Target, ribonuclease P protein subunit p14 (isoform X2) from Scomber, possibly a single domain of it: MKSDNKKDEPAVFKRVVSKNASPYNYMKVSLVLEDESTRLTAIELKQFIITGLKSLYGEVGAALSFDLLKYDEDTLTAFLRVSSRGLVKLWSSLTLLGFYQNQACAFRVLQVSPFLLALTGNSRDLQLD

Starting binder, a 63-residue minibinder: SKEYPPIMALEDKDGNQAIQYRDSDGTVYVMIVDKDGVQYTYIIIENKELSREEILELMAELN

Here is the predicted structure of the unmutated complex.
């Protein structure tokens, strides 16, 4: 039983988790800022995200439509809806945003799903109108 | 230092888009959105990040 213990066969395996033709995707994100007392309104948050889209993708990014479905100003946690064709652009732009009004920041993408209810057990706290 | 490994994002010649990311548990995923908006999400076994060429090959398998 000679072990070939970590005989690692370098295999890149992939396993399909989902296939979905949904027209939309939903993202749960939080904004972390160096100054934890800083708050943004929903309008300020959306404008900040748009600046990232424009910075990375130009006017194509600035024209990308997304909705802020729910936002908690105390935790800076947001639920976004975006077309599935725009998801990669929005996500990439969030990841690259590193400064808000001259203070360091980062978005954390907590979950992405074509189904809003799959984003957490927080679905009963969501109030979609 | 900065925070996390950069998310790799790319688009192929047919308009399909891909993003590679990790979740909070460190599991590596690749999500591909084809030109018609259909999503395919894959877990990458062994948590190794795919190279750009490997992601392009995965995208080509979707036809």
């Amino acid at each position: 039983m000679k072990s070939d213990n970590k005989k690692d066969e370098p295999a890149v395996f992939k396993r399909v988790v989902s296939k979905n033709a949904s027209p939309y995707n939903y993202m749960k994100v939080s904004l972390v800022l160096e100054d934890e007392s800083t708050r943004l309104t929903a309008i300020e948050l959306k404008q900040f995200i748009i600046t990232g889209l424009k910075s990375l993708y130009g006017e194509v990014g600035a024209a990308l439509s997304f909705d802020l479905l729910k936002y908690d100003e105390d935790t800076l946690t947001a639920f976004l809806r975006v077309s599935s064709r725009g998801l990669v652009k929005l996500w990439s732009s969030l990841t690259l945003l590193g400064f808000y009004q001259n203070q360091a920041c980062a978005f954390r993408v907590l979950q992405v799903s074509p189904f809003l209810l799959a984003l957490t057990g927080n679905s009963r706290d969501l109030q979609l109108d | 230092s900065k925070e996390y490994p950069p998310i790799m994002a790319l688009e192929d010649k047919d308009g399909n888009q891909a993003i590679q990311y990790r979740d909070s548990d460190g599991t590596v995923y690749v999500m591909i959105v084809d030109k018609d908006g259909v999503q395919y999400t894959y877990i990458i076994i062994e948590n190794k990040e795919l190279s750009r060429e490997e992601i392009l090959e995965l995208m080509a398998e979707l036809n």

The site on the target includes a loop from Pro10 to Lys14, a strand from Arg15 to Asn20, a helical face from Ser84 to Thr95, and another strand from Arg108 to Gln111. All structures and changes in binding here are computational predictions, with no measurement to confirm them. Each design is compared with the reference, the best design so far. The first reference is the starting binder, which has no reliably modelled position on the target.

The pair Y21F and I45A is likely a wash. This design does settle onto the target, with binder Phe21 in strand 2 against target Trp91 and binder Ala45 in strand 4 grazing target Phe13. That brings no predicted advantage, so neither replacement is kept.

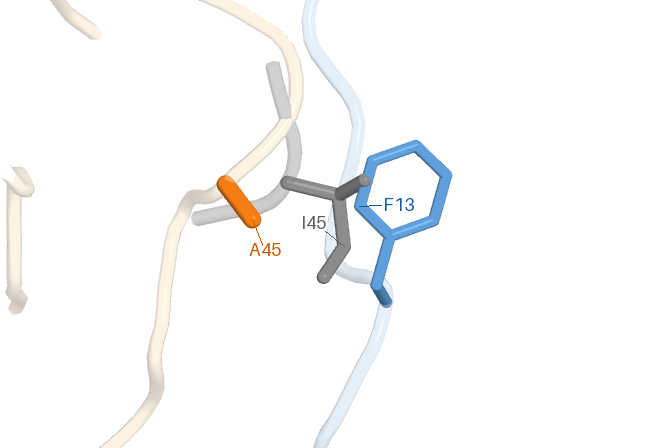
I45A near target Phe13, with the old binder laid onto the new pose; in close-ups the old side chain is gray, the new one orange and target residues blue. In every panel, a dashed line is a polar contact in that particular model; some don't hold up in repeat predictions, and the text doesn't count them.

When you put I43E and I44F into strand 4 of the binder, predicted affinity rises. Where there was no dependable interface, binder Glu43 now pairs its backbone with target Arg15 and forms a salt bridge to it, which isoleucine cannot do. Binder Phe44 lies against target Lys14, whose long hydrocarbon stem suits a ring. Either replacement could be responsible, and both enter the reference.

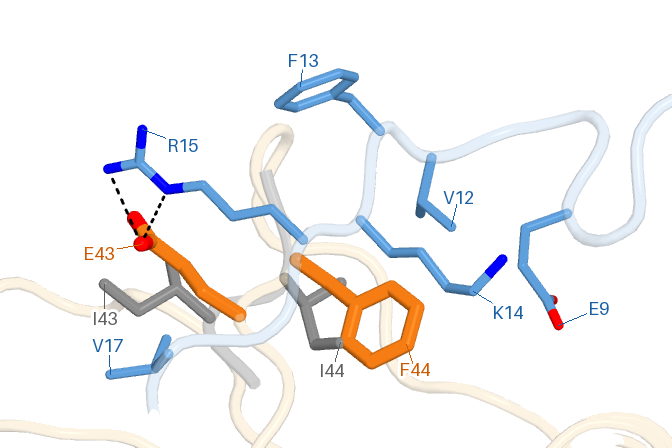
I43E and I44F with target Val12, Phe13, Lys14, Arg15 and Val17.

Two changes are made to the binder, P6S and D36E, and the predicted outcome is an improvement. Binder Pro6 in strand 1 rests on target Trp91 and Thr95, whereas Ser6 has no lasting contact, though its neighbour Ile7 now meets Thr95. Binder loop residue 36 only brushes target Arg85 in either form. The contacts do not clearly explain the gain, but both replacements carry forward.

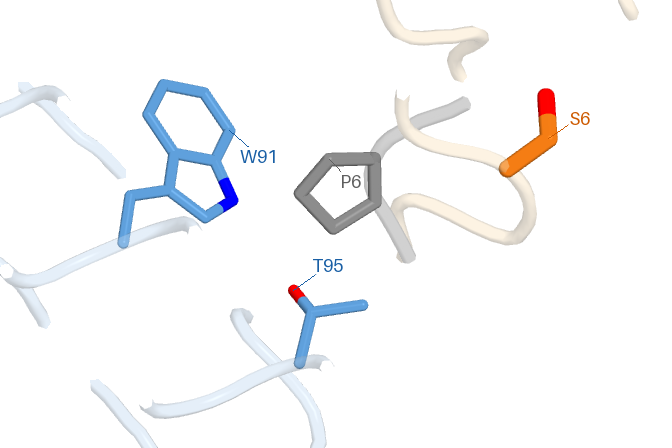
P6S with target Trp91 and Thr95.

The predicted effect of E11V with E43V is strongly detrimental, and the binder no longer has a reliable placement. In the reference, binder Glu11 in strand 1 forms a salt bridge with target Lys89, and binder Glu43 shares a backbone hydrogen bond with target Arg15. Removing two acids that face basic residues is a plausible cause, though their shares cannot be separated. Both glutamates stay.

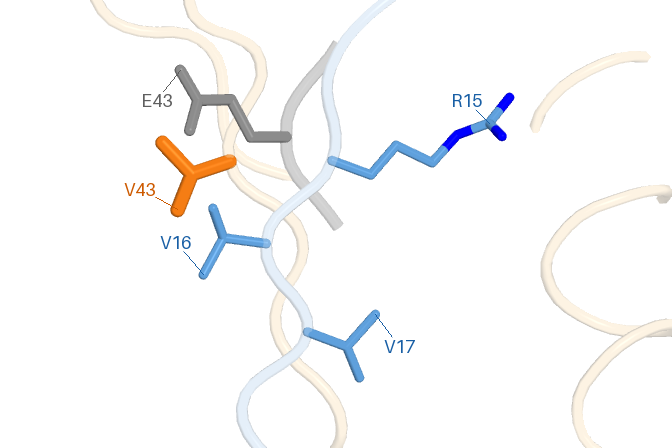
E43V with target Arg15, Val16 and Val17.

With Y4W and Y21F, binding drops sharply, per the model. Binder Tyr4 in strand 1 sits against target Val109 and binder Tyr21 against target Trp91, but the new design has no trustworthy pose. Y21F was part of a neutral pair earlier, which casts some suspicion on the bulkier tryptophan, although that comparison used a different reference. Neither is kept.

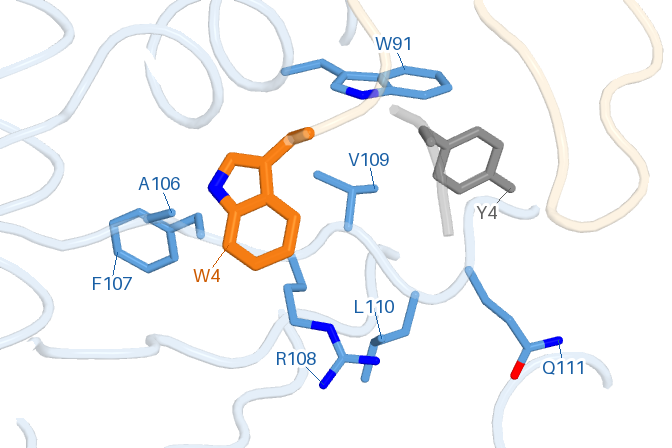
Y4W laid onto the earlier design's pose, with target Trp91 and Ala106 through Gln111.

The pair Q17M and A18F, in strand 2, is likely a major setback, with no convincing bound arrangement left. Binder Gln17 hydrogen-bonds to target Lys89 and the backbone of Arg85 while lying against Val88, and methionine has no amide to make those bonds. Binder Ala18 only skims target Val88, and a ring there may also disturb the fit. The reference stands.

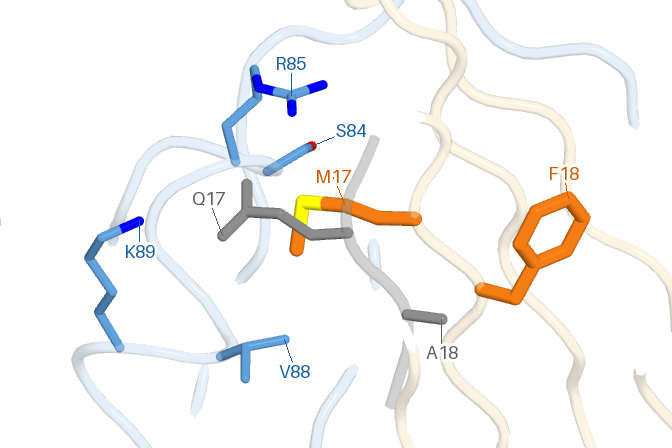
Q17M and A18F with target Ser84, Arg85, Val88 and Lys89.

When you put K2L and V33F into the binder, predicted affinity falls steeply and the placement becomes uncertain. Binder Lys2, in the N-terminal loop, has no persistent contact to lose. Binder Val33 in strand 3 lies just within reach of target Ser84, Arg85 and Val88, so phenylalanine might crowd that helix. This is only an inference, and both replacements are dropped.

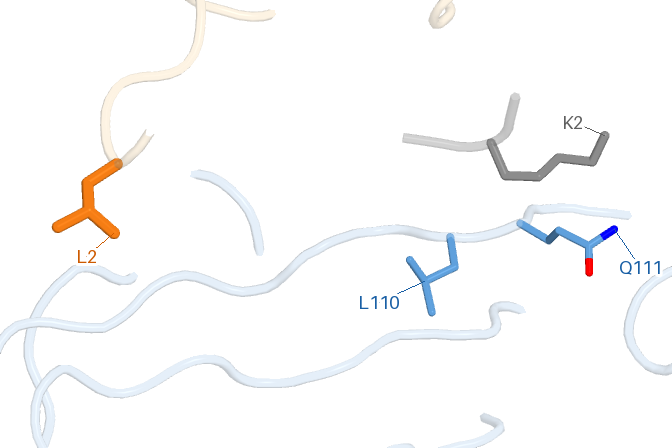
K2L laid onto the earlier design's pose, with target Leu110 and Gln111.

The binder receives E36S and I45G, and the computed outcome is an improvement. Binder residue 36 still grazes target Arg85, while Gly45 gives up the faint contacts of Ile45 with target Val12, Phe13 and Arg15. Farther away, binder Tyr4 gains backbone hydrogen bonds with target Trp91 and Val109 and a contact with Leu110, as binder Ile7 leaves target Thr95. The smaller residues may let the binder seat differently. This design becomes the reference.

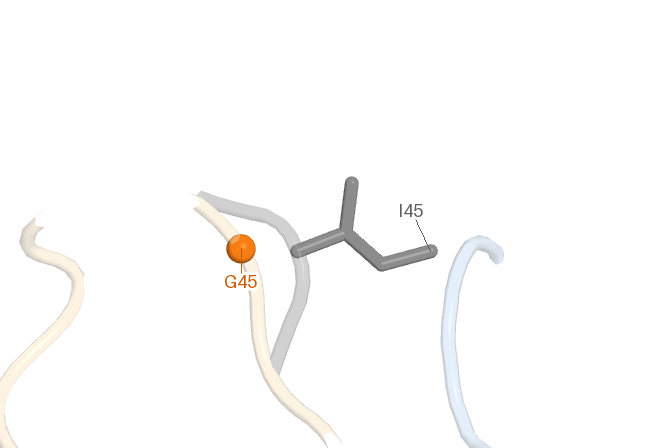
I45G with the old binder laid onto the new pose; no target residue is near enough to be drawn.

The predicted effect of K2Q with P5F is strongly favorable. Binder residue 2 goes from brushing target Val109 and Leu110 to brushing only Leu110, and residue 5 in strand 1 has no stable contact before or after. Elsewhere, binder Tyr4 trades its hydrogen bond to target Trp91 for packing against it and stops packing against Val109. Binder Phe44 reaches target Val12, and binder Ser6 loses its packing against target Thr95. The benefit seems indirect, perhaps because replacing proline lets the strand adjust. Both replacements join the reference.

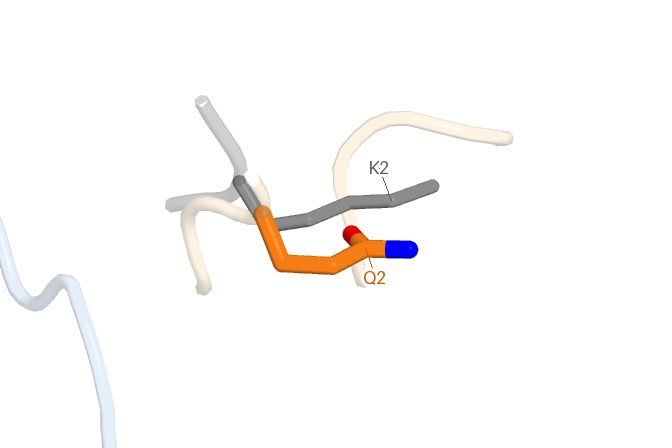
K2Q, with no target residue near enough to be drawn.

With Y29F and Y40K, binding holds steady, per the model. Binder residue 29 in strand 3 loses a marginal contact with target Val17. Binder Lys40 in strand 4 rests against target Lys19 as the tyrosine does, but brings two positive charges together. The retained packing may offset any repulsion. The reference is unchanged.

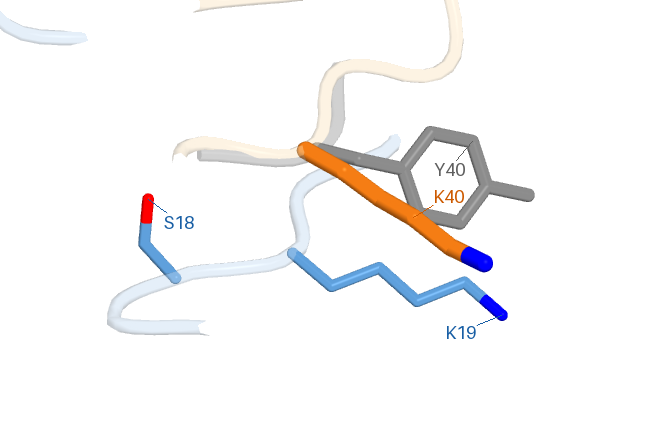
Y40K with target Ser18 and Lys19.

The pair Y4F and T41F is likely a setback. Binder Phe4 keeps the tyrosine's contacts with target Trp91, Leu110 and Gln111 and its backbone bond to Val109. In strand 4, binder Thr41 pairs its backbone with target Val17 and Ser18 and leans on Val17, whereas Phe41 bonds to and lies against Ser18 alone. The shortened strand pairing is the more plausible cause. Neither is kept.

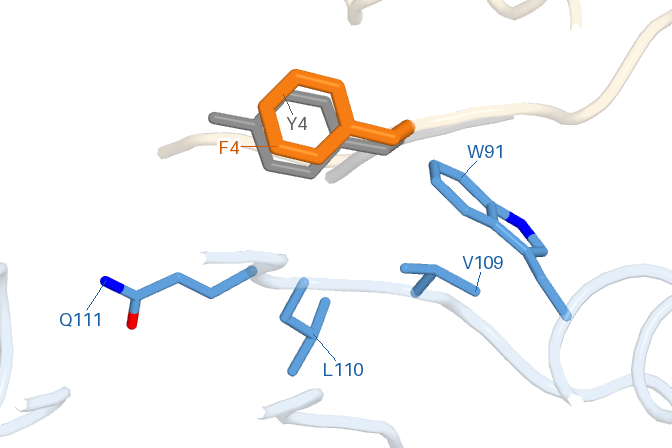
Y4F with target Trp91, Val109, Leu110 and Gln111.

When you put Q17S and I19T into strand 2, predicted affinity falls. Binder Ser17 still touches target Val88 but appears too short for glutamine's hydrogen bonds to Arg85 and Lys89. Binder Thr19 keeps isoleucine's contacts with target Val88 and Trp91, though it offers them less nonpolar surface. Binder Glu43 also loses its salt bridge to target Arg15, and binder Thr41 its packing against target Val17. The reference stands.

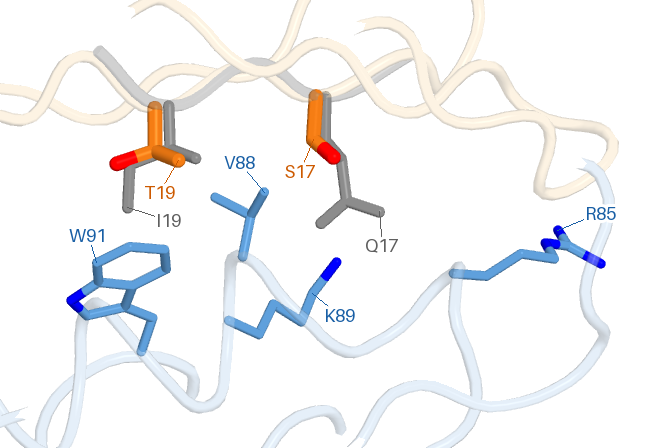
Q17S and I19T with target Arg85, Val88, Lys89 and Trp91.

The replacements A18P and E43D are made, and the predicted outcome is a steep decline. Binder Asp43 keeps the backbone bond to target Arg15 and touches Val16, but the shorter acid forms no salt bridge. Binder Pro18 grazes target Val88 as alanine does, yet proline lacks a backbone NH and may distort strand 2. The binder's N-terminus also shifts: Gln2 and Phe5 gain contacts, while Glu3 loses its salt bridge to target Arg108 and Tyr4 leaves target Trp91. Both replacements are dropped.

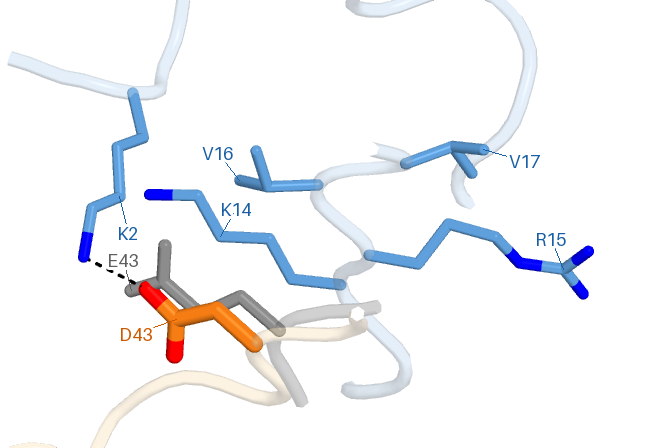
E43D with target Lys14, Arg15, Val16 and Val17.

The predicted effect of A18T with I19L is detrimental. Binder residue 18 still skims target Val88, and Leu19 meets target Val88 and Trp91 as isoleucine does. Binder Met31 gains a contact with Trp91, while the bridge from binder Glu43 to target Arg15 disappears. The local contacts do not explain the decline, though leucine's different branching may alter the fit. The reference stands.

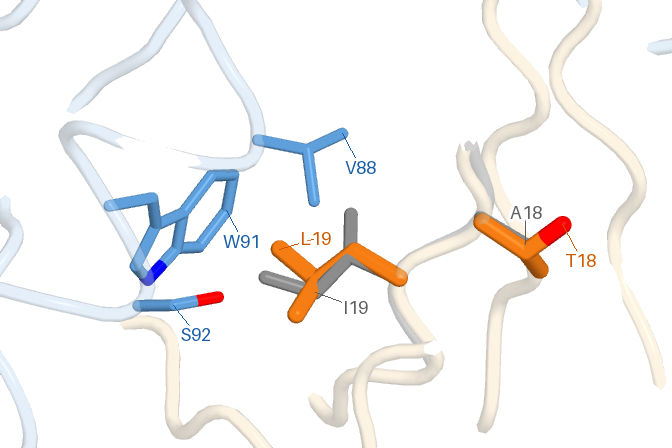
A18T and I19L with target Val88, Trp91 and Ser92.

With Y4F and Y29F, binding is about the same, per the model. Binder Phe4 again reproduces the tyrosine's contacts, binder Phe29 lies more closely against target Val17, and binder Phe44 leaves target Phe13. The hydroxyl at position 4 seems dispensable, which points further to T41F as the cause of the earlier decline. Neither replacement is adopted.

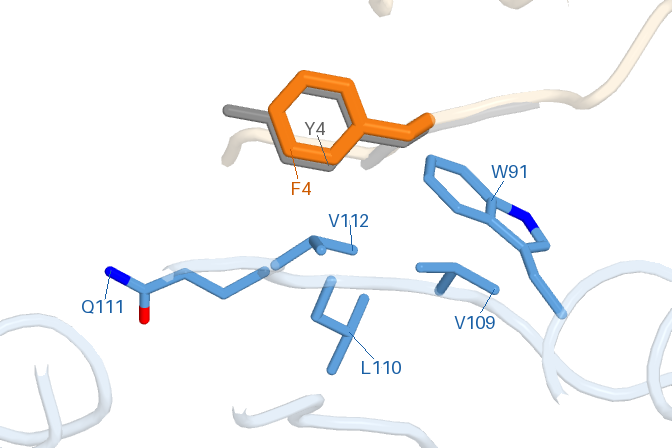
Y4F with target Trp91 and Val109 through Val112.

The pair F44M and L58A is likely a wash. Binder Phe44 covers target Val12, Phe13 and Lys14, while methionine reaches only Phe13. In the binder's helix, residue 58 switches from target Lys14 to Phe13, and Glu61 loses its salt bridge to Lys14. New contacts may compensate: binder Leu50 with target Phe13, binder Tyr29 with target Val17, and a backbone bond from binder Asp34 to target Arg85. The reference is unchanged.

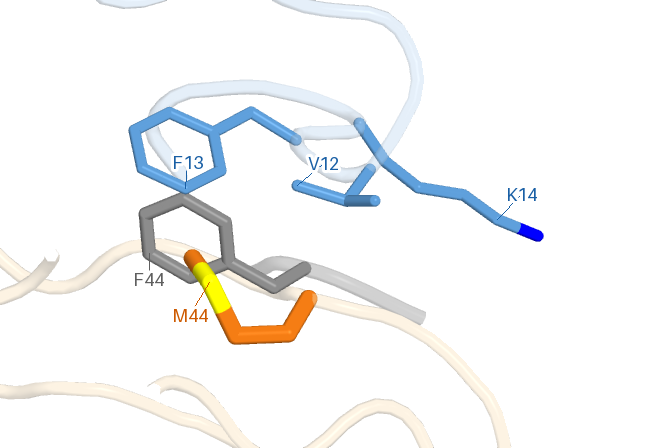
F44M with target Val12, Phe13 and Lys14.

When you put S1D and K48E into the binder's loops, predicted affinity holds. Binder residue 1 has no regular partner in either form. Binder Lys48 hydrogen-bonds to the backbone of target Ala11, whereas Glu48 merely brushes Val12 and Phe13. That peripheral bond seems to contribute little. Neither replacement is kept.

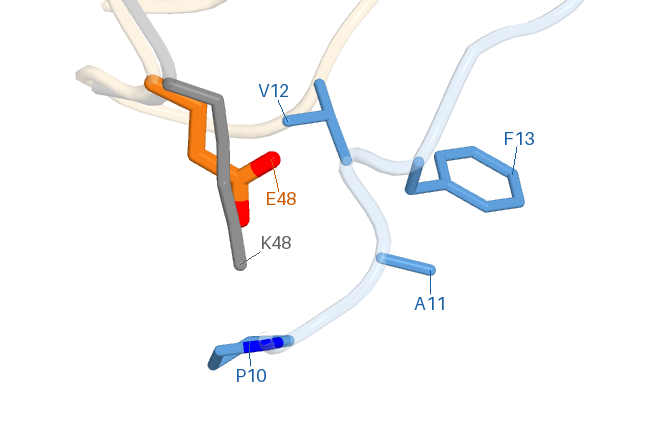
K48E with target Pro10, Ala11, Val12 and Phe13.

The binder receives S6P and F44L, and the computed outcome is essentially no change. Binder Pro6 stays against target Trp91 and replaces serine's hydrogen bond to Thr95 with packing. Binder Leu44 loses the ring's hold on target Val12, Phe13 and Lys14. Binder Thr41 also stops packing against target Val17, and binder Glu43 loses its bridge to target Arg15. The contacts do not explain why these losses are tolerated, and they show that this bridge alone does not decide the outcome. The reference stands.

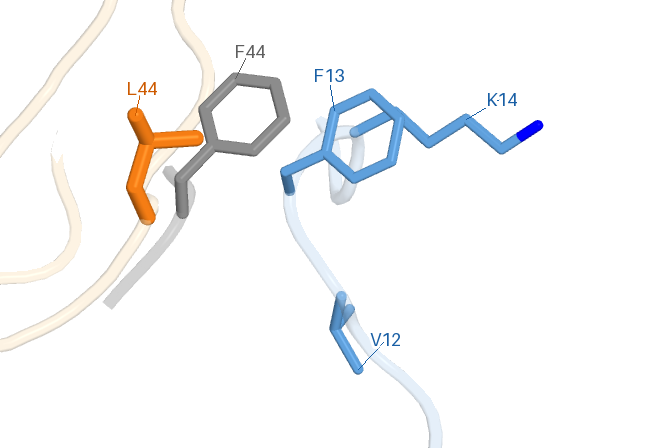
F44L with target Val12, Phe13 and Lys14.

The best design overall carries K2Q, P5F, P6S, D36S (by way of glutamate), I43E, I44F and I45G. It has a confidently modelled interface and is predicted to bind far better than the start.

Final binder: SQEYFSIMALEDKDGNQAIQYRDSDGTVYVMIVDKSGVQYTYEFGENKELSREEILELMAELN

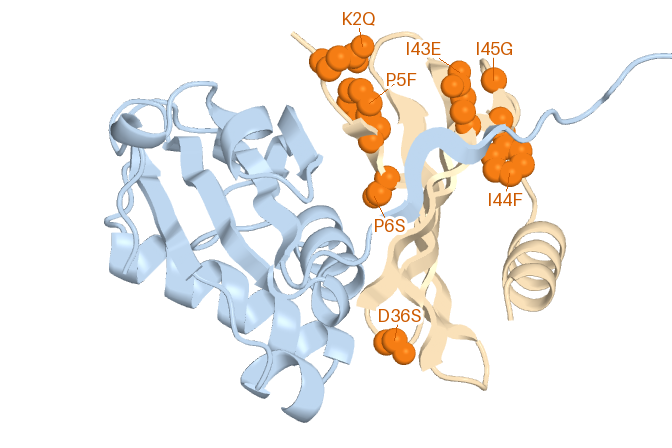
The whole final complex, with the target pale blue, the binder pale orange and side chains that differ from the start as orange spheres.

The predictions favor a binder that pairs strand 4 with the target's Arg15 to Asn20 strand, through the backbones of binder Gln39, Thr41 and Glu43. They favor compact threonine at 41 and an acid at 43 long enough to reach target Arg15. At the other strand, binder position 4 suits tyrosine or phenylalanine, bonded to the backbone of target Val109 and nestled against Trp91, Leu110 and Gln111, with binder Glu3 bridging to target Arg108.

On the target's helix, the favored arrangement sets binder Ile19 and Tyr21 against Trp91, with Ile19 also covering Val88. Binder Gln17 supplies a long polar side chain for target Arg85 and Lys89, and binder Glu11 an acid for Lys89. Binder positions 1, 6, 29, 40, 44, 48 and 58 appear more tolerant.

The predictions disfavor designs with bulky rings at binder positions 18, 33 or 41, tryptophan at 4, proline at 18, or replacements of Glu11, Gln17, Ile19 or Glu43. Every replacement was made as one of a pair, so these preferences for individual positions remain inferences.